# Fitting a nanobody to a STAS domain

A surface that mixes charged and greasy side chains poses an awkward chemical problem: a binder must cover the hydrocarbon without stranding polar groups away from water. The site on this STAS domain-containing protein from Alphaproteobacteria was such a surface, with arginines and glutamates among leucines and valines. All complexes described here were modelled, and every binding outcome is a prediction drawn from them, not a measurement.

Target sequence: MVSVRKEAIVTIEGTLGVKDSKDIGQRLYEALDKHECVTIDVHEQAECSIGIVQIIISAQRTARHLGRELRLADTPSPAFKTILIRAGLLSPDGGARTEEEQFWVSSAAELDRELDGVTS

Starting nanobody: QVKLEESGGGLVQAGRSLRLSCAASEHISDFFIMGWFRQAPGKERESVAVIYIGIDSTSYADSVKGRFTISRDNAKKTLYLQMNSLKPEDTAVYYCAAYKGYYSNRLSWGQGTQVTVSS

In silico complex, binder last:
């Protein structure tokens, strides 16, 4: 057990269309409103969908507004990393030098491993 | 960039106490998690004490429970580790770390302060 805060996981799967962005955005808002920490679990097919980056960026803004923690479940696949580089969210070499860039290449599992070994 | 600076380390006799301080460049309320970690020679860095800022919840490694206390002073932007009943096995470099959450999934780390506990 490595976490003592109220957490939720929001899973995004399947190929997303334009209408899915509103529904997913609402799901993320509701999760962030009700939980101290929300983890977004983006399945492979959804990673390459149009709008996924904007959905996650919008969730970051919501998390900041509500004072909530937001994490990604996994590091990006190679295909998603290419999308992030093209969007300017990662350096051209795929590196992450700023805190904003580091968000995209880190995972909830990595943070949890750093915190492992403590209990209430 | 978050900057963290530890202080308060030193050489101390077993059974005595030390208090470590970590000065942050930002308000502590800007972080979701802050904590103390330590690394003894030849060992991997391990978590010692963690505070979840928003819910004011603390967690400790079993090896330090009842002896160490994590706390903070928001006005001074400082995190503390009170270390009582020190043992030689507590000898390590102690690091302060913090996690903001909005823009990073990684801890930001201080440079560390050495604590040496002699028999």

Numbering runs sequentially along each chain and follows no antibody scheme. Replacements were always made in the binder, and each round was compared with the incumbent, the best design up to then.

## Round 1: S59A and Y103F

Ser59 in CDR2 lay against the target's Val118 and Thr119. Tyr103 in CDR3 hydrogen-bonded to target Arg64, packed on Arg64, Glu99 and Glu100, and paired backbones with the target's own Phe103. The modelled interface improved, and this design became the incumbent.

Ala59 kept the same neighbours. The new phenylalanine stayed on Arg64 and Glu100 and now paired backbones with Glu100, while binder Asn105 lost a hydrogen bond. Both hydroxyls were apparently dispensable, though neither removal can be credited alone.

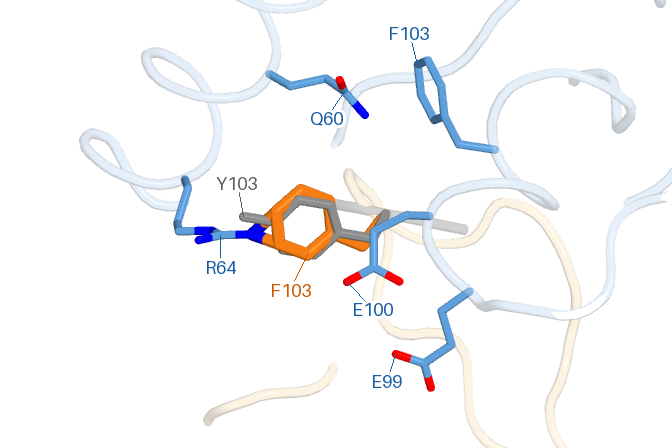
Y103F beside target Arg64, Glu100 and Phe103, with the old side chain gray, the new one orange and target residues blue. Here and below, any dashes link polar atoms that lie close in one sampled model; the description keeps to bonds found in a majority of the models.

## Round 2: F32Y and N105H

Phe32 in CDR1 rested on target Gly67, Arg68 and Glu69, and Asn105 in CDR3 on target Phe103 and Ser106. The variant ranked far worse. It could not be placed reliably, so contacts could not show whether the added hydroxyl or the bulkier imidazole was responsible.

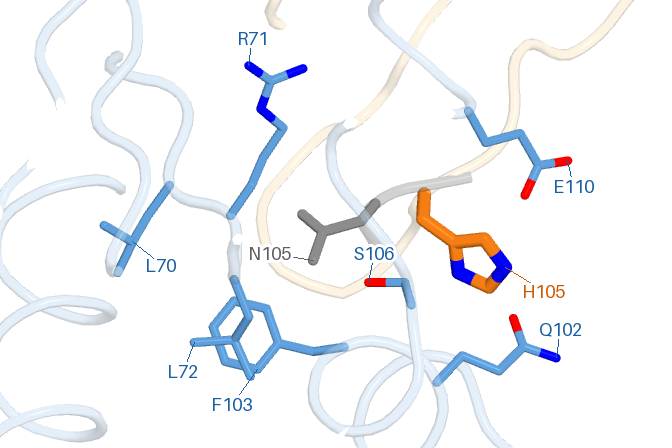
N105H near target Gln102, Phe103 and Ser106.

## Round 3: F32Y and R106Q

The same CDR1 replacement was paired with one at CDR3's Arg106, which touched target Ser106 and formed a salt bridge with Glu110. Predicted binding was much weaker, with no dependable pose. Glutamine cannot form that bridge, but F32Y was also a suspect.

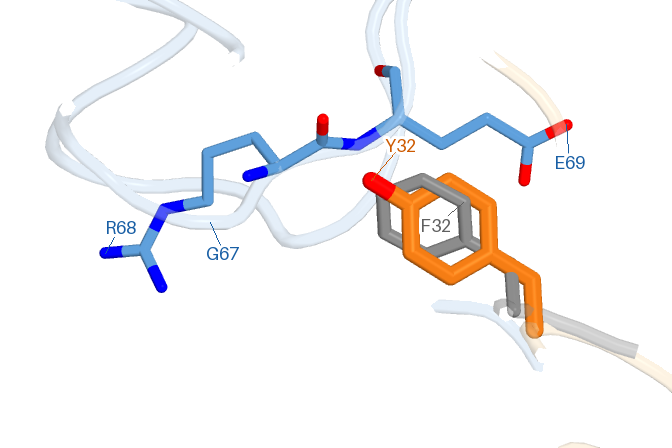
F32Y beside target Gly67, Arg68 and Glu69.

## Round 4: F32P and I55V

Proline replaced the ring lying on target Gly67 to Glu69, and valine shortened Ile55 in CDR2, which packed on target Val4 and Arg5. The modelled interface deteriorated. Pro32 made no lasting contact and Val55 reached only Val4, suggesting that both gave up useful surface.

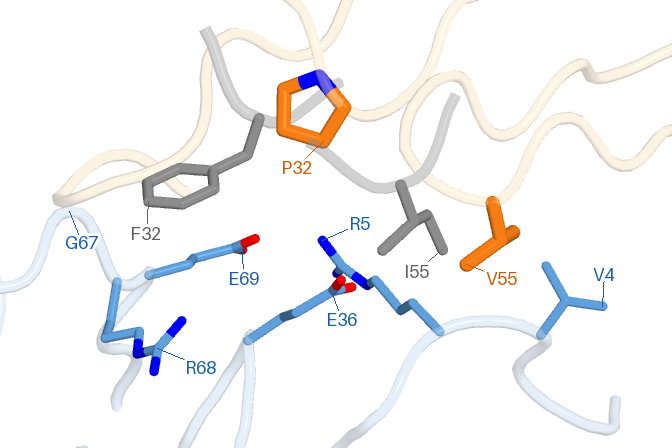
I55V and F32P with target Val4, Arg5 and Gly67 to Glu69.

## Round 5: F32I and R106N

This round removed Phe32's ring from the target's Gly67 to Glu69 stretch, along with the arginine bridging to target Glu110. The design was predicted to bind more weakly. Ile32 retained only Glu69, and Asn106 merely grazed the target. A new salt bridge from binder Arg45 to target Glu114 apparently did not compensate.

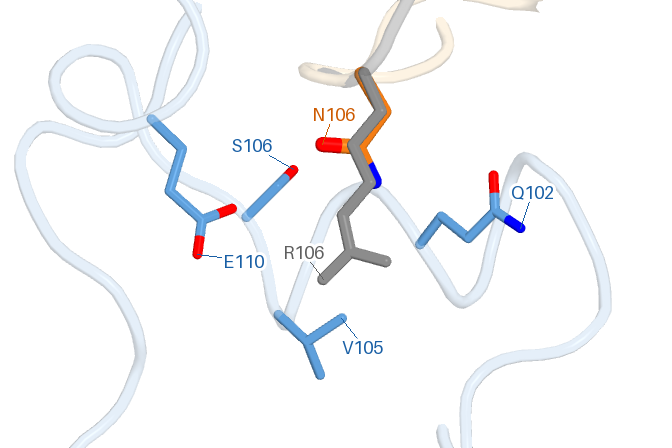
R106N near target Gln102, Ser106 and Glu110.

## Round 6: F32Y and Y52V

Tyr52 in CDR2, which packed on target Val4 and Arg5, became valine alongside F32Y. By the model, this variant was far less likely to bind, and its placement was uncertain. Valine offers an arginine no aromatic face, but its effect could not be separated from that of Tyr32.

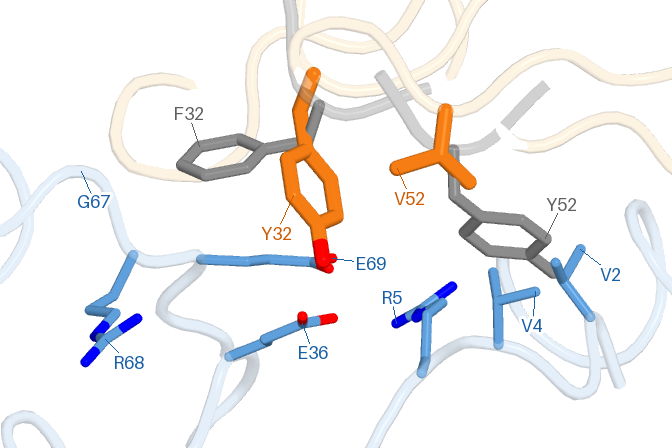
F32Y and Y52V with target Val4, Arg5 and Gly67 to Glu69.

## Round 7: F32Y and Y102W

Tyr102 in CDR3 lay on the target's helical Ala63 and Arg64, its backbone hydrogen-bonded to Gln60. Enlarging it together with F32Y was predicted to be very damaging. No convincing pose emerged, and with Tyr32 present, little could be concluded about tryptophan.

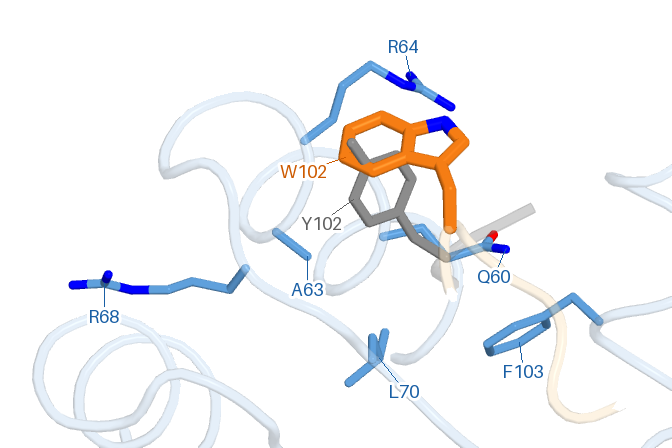
Y102W near target Gln60, Ala63 and Arg64.

## Round 8: Y99E and Y102L

Tyr99 in CDR3 hydrogen-bonded to Glu69 on a target strand and packed on both it and Leu111, while Tyr102 covered target Ala63 and Arg64. Replacing both ranked far worse and left the binding geometry unresolved. A glutamate facing Glu69 would plausibly be repelled, and two rings had gone at once.

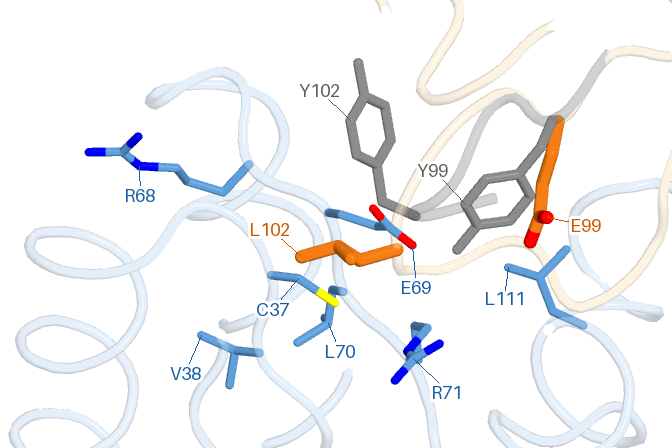
Y102L and Y99E, laid onto the earlier design's pose, near target Glu69, Leu70 and Leu111.

## Round 9: Y52R and A59S

Arginine replaced the tyrosine on target Val4 and Arg5, and Ala59, on target Val118 and Thr119, reverted to serine. Predicted binding weakened. Ser59 kept those contacts, but Arg52 came close to the target's Lys6, so repulsion and lost ring packing were likely contributors.

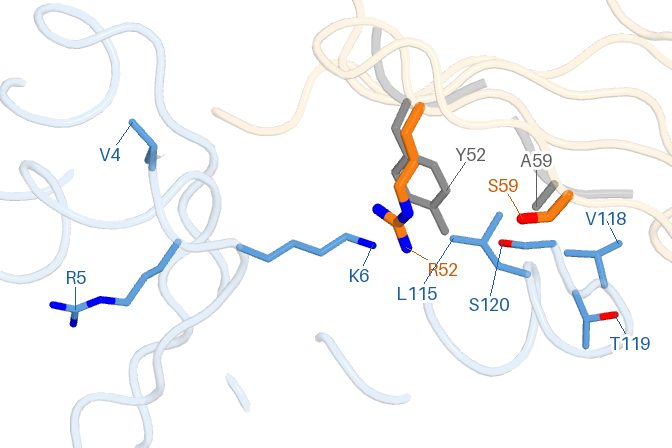
A59S and Y52R with target Arg5, Lys6, Val118 and Thr119.

## Round 10: F32Y and Y52W

Both rings grew, Phe32 over target Gly67 to Glu69 and Tyr52 over target Val4 and Arg5. The design ranked far worse and had no trustworthy pose. Every variant containing F32Y had now fared this way, whatever its partner. That implicated the hydroxyl, perhaps through crowding, although F32Y was never tested alone.

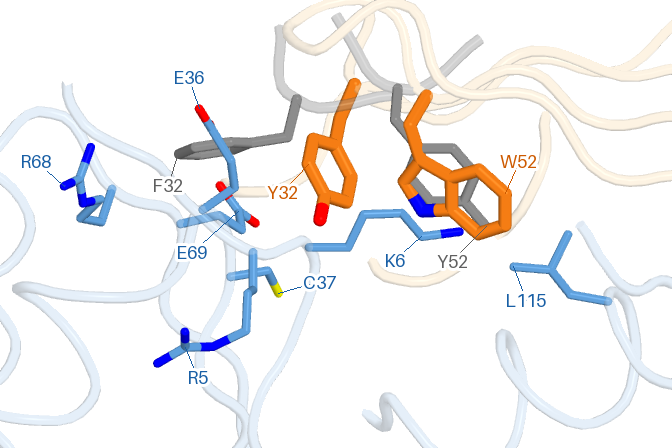
F32Y and Y52W near target Arg5, Lys6, Arg68 and Glu69.

## Round 11: Y102T and N105A

Two CDR3 side chains shrank: Tyr102, on target Ala63 and Arg64, and Asn105, on target Phe103 and Ser106. The pair was predicted to be tolerated, with little change, and the incumbent stayed. Thr102 settled on target Leu70 and Ala105 on Gln102 and Ser106, so fresh packing may have offset what was lost.

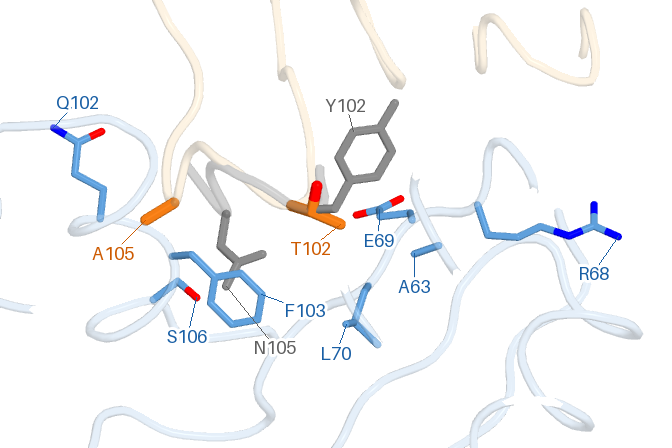
Y102T and N105A with target Ala63, Leu70, Gln102 and Ser106.

## Round 12: N105H and R106K

Histidine replaced the asparagine on target Phe103 and Ser106, and lysine the arginine paired with target Glu110. The variant was less likely to bind, by the model, and could not be positioned with confidence. Positive charge was conserved and His105 had featured in an earlier loss, hinting that position 105 had limited room.

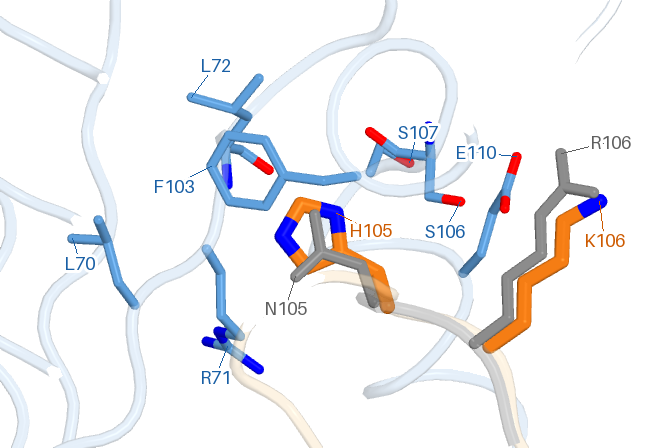
N105H and R106K near target Phe103, Ser106 and Glu110.

## Round 13: A59W and R106H

Ala59, against target Val118 and Thr119, became tryptophan, and Arg106, the partner of target Glu110, became histidine. Much weaker binding was predicted, without a reliable pose. The indole may have been too large for a site that accepted alanine and serine, though histidine's contribution was unknown.

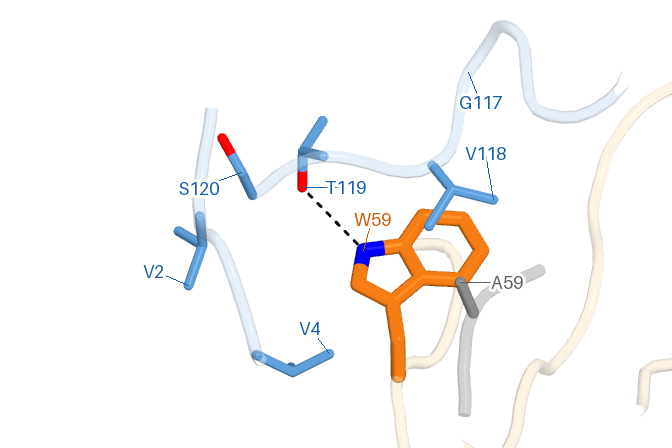
A59W beside target Val118, Thr119 and Ser120.

## Round 14: A59S and K100S

Serine replaced both Ala59, on target Val118 and Thr119, and CDR3's Lys100, which had no persistent contact in the incumbent. The ranking hardly moved, and the incumbent was kept. Ser59 packed as alanine had, Ser100 stayed free, and binder Phe103 and Arg106 gained contacts with target Glu99 and Ser106, respectively. This suggested that Arg52 had been the larger problem in round 9.

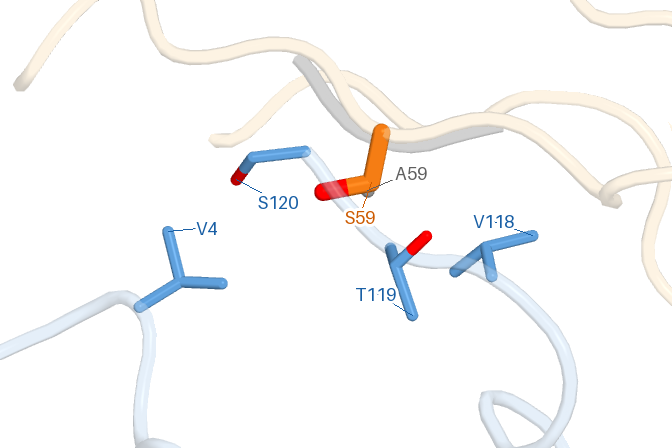
A59S beside target Val118 and Thr119.

## Round 15: F31N and R106K

Phe31 in CDR1 had no stable target contact, whereas Arg106 held its salt bridge to target Glu110. The variant was predicted to bind much more tightly and became the incumbent.

Asn31 only brushed target Ala63, Arg64, Gly67 and Arg68, and Lys106 skimmed Gln102 and Ser106 without the bridge. Elsewhere, binder Gln1, Phe37 and Ser57 gained contacts with target Glu99, Leu115 and Val4, respectively, while binder Phe32, Ile33 and Ile55 lost some. The local contacts did not explain so large a gain; the nanobody may have reseated slightly.

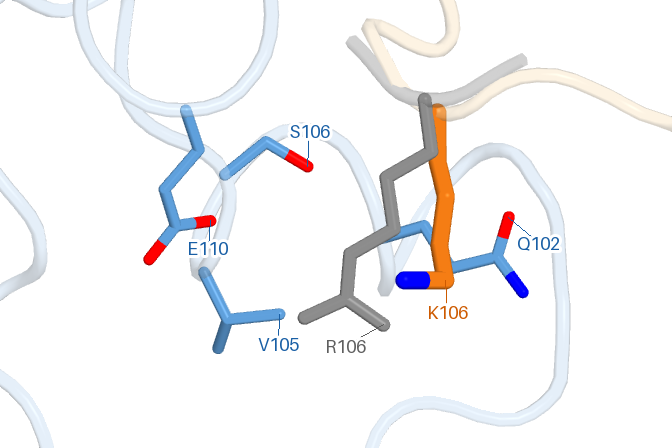
R106K near target Gln102, Ser106 and Glu110.

## Round 16: V50I and S104G

Val50 in CDR2 touched target Val118, and Ser104 in CDR3 touched target Glu99. With both replaced, the modelled interface deteriorated sharply. Ile50 reached target Leu115 too, and Gly104 made a backbone hydrogen bond to target Ser106. However, binder Gln1 lost target Glu99, and binder Phe37 and Tyr99 lost Leu115. Glycine may have loosened the loop.

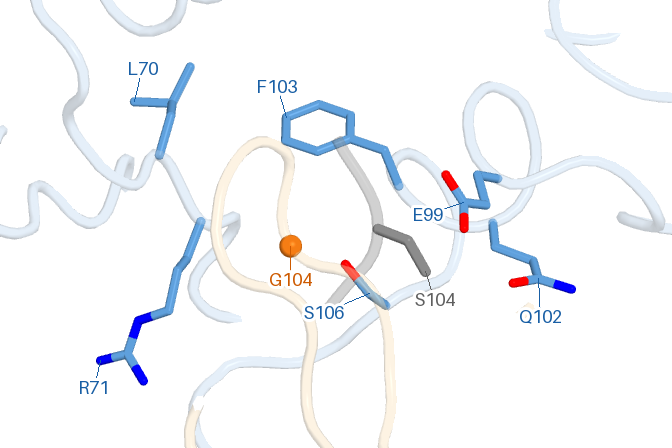
S104G near target Leu70, Glu99 and Ser106.

## Round 17: N31Q and F103N

Asn31 lightly touched the target around Arg64, and binder Phe103 packed on target Glu99 and Glu100. Their replacement was predicted to be severely damaging, and no pose was credible. Asparagine probably could not cover the glutamates' hydrocarbon stems as a ring did, though the longer Gln31 may also have mattered.

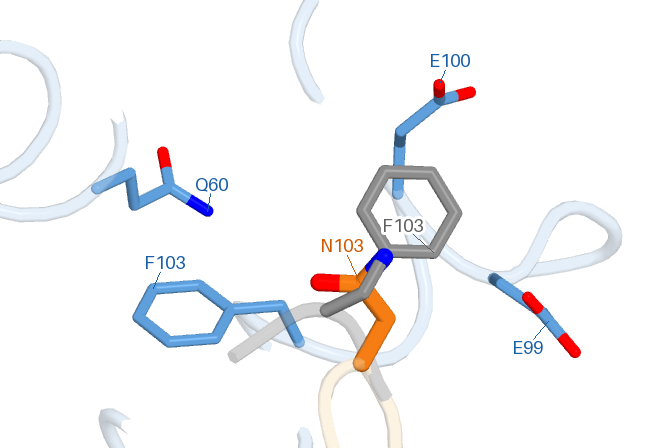
F103N beside target Gln60, Glu99 and Glu100.

## Round 18: S29D and V50I

Ser29 in CDR1 made no consistent contact, and Val50 rested on target Val118. The pair was predicted to be advantageous and gave a new incumbent.

Asp29 stayed off the target, while Ile50 spanned Leu115 and Val118, a natural setting for an extra methyl. Binder Gln1, Phe37 and Ile55 each lost contact with part of the target. Because Ile50 packed the same way in round 16, glycine became the likelier cause of that setback, although Asp29 could have helped here indirectly.

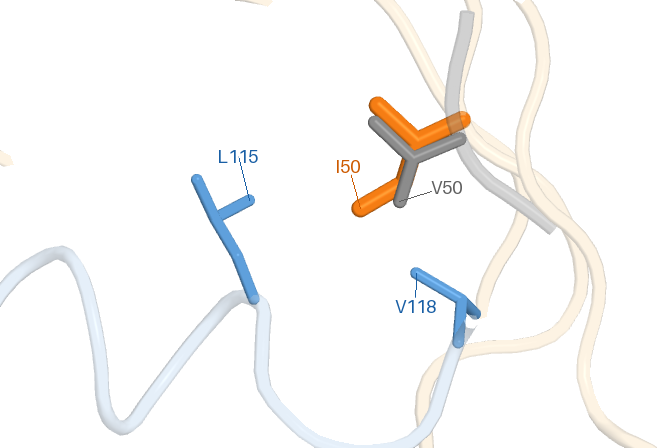
V50I against target Leu115 and Val118.

## Round 19: Y99K and Y102R

Tyr99 hydrogen-bonded to target Glu69 and packed on it, Leu111 and Leu115, and Tyr102 lay on target Ala63 and Arg64. The variant ranked far worse, with no secure placement. Both charges had now fared badly at position 99, pointing to a need for the ring, though position 102 changed each time and Arg102 could have been repelled by Arg64.

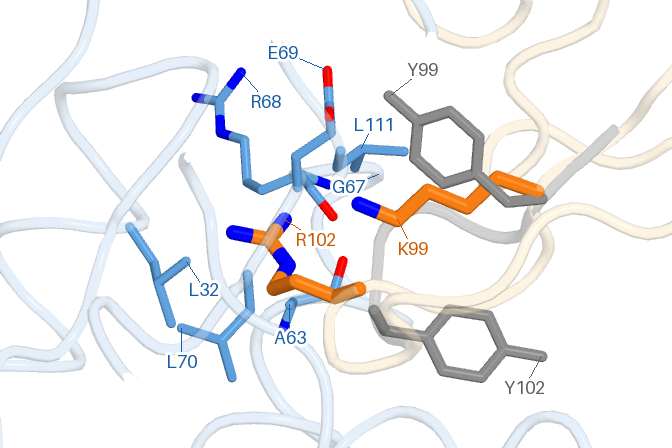
Y102R and Y99K, laid onto the earlier design's pose, near target Ala63, Arg68, Glu69 and Leu111.

## What this target wants from a binder

The best design came from round 18 and carried S29D, F31N, V50I, S59A, Y103F and R106K. It ranked far better than the start, with a confidently modelled interface.

Its sequence: QVKLEESGGGLVQAGRSLRLSCAASEHIDDNFIMGWFRQAPGKERESVAIIYIGIDSTAYADSVKGRFTISRDNAKKTLYLQMNSLKPEDTAVYYCAAYKGYFSNKLSWGQGTQVTVSS

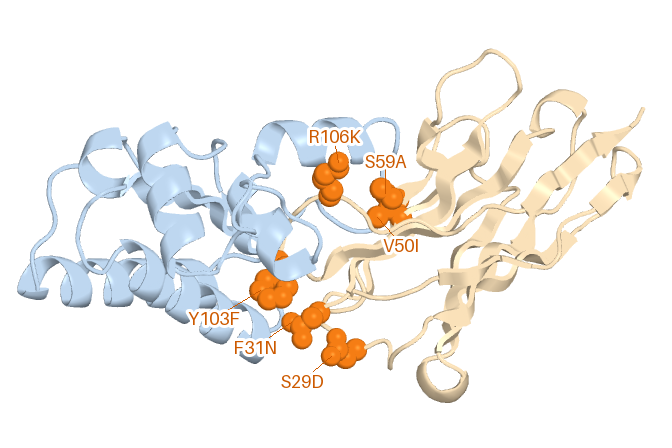
The final complex, with the target pale blue, the binder pale orange and side chains differing from the start as orange spheres.

The predictions favored a CDR3 rich in rings: Tyr99 linking target Glu69 to Leu111 and Leu115, and Phe103 over target Gln60, Glu99 and Glu100. Tyr102 covered target Ala63 and Arg64, though threonine was tolerated alongside Ala105. Binder Gly101 and Ser104 paired with the backbone of target Leu70, and Leu107 packed on target Glu114 and Leu115.

Around the target's tail, they favored Ile50 on Leu115 and Val118 and a small residue at binder position 59, while framework Ser47, Tyr60 and Lys65 supplied hydrogen bonds. Binder Tyr52 and Ile55 were best retained, against target Arg5 and Glu36, respectively. Asn31 and Lys106 were favored as a pair, and the salt bridge to target Glu110 was dispensable.

The predictions argued most consistently against replacing binder Phe32, especially with tyrosine. They also disfavored charge at binder position 99, arginine at 52, tryptophan at 59, asparagine at 103, glycine at 104 and histidine at 105, each judged only in combination with another replacement.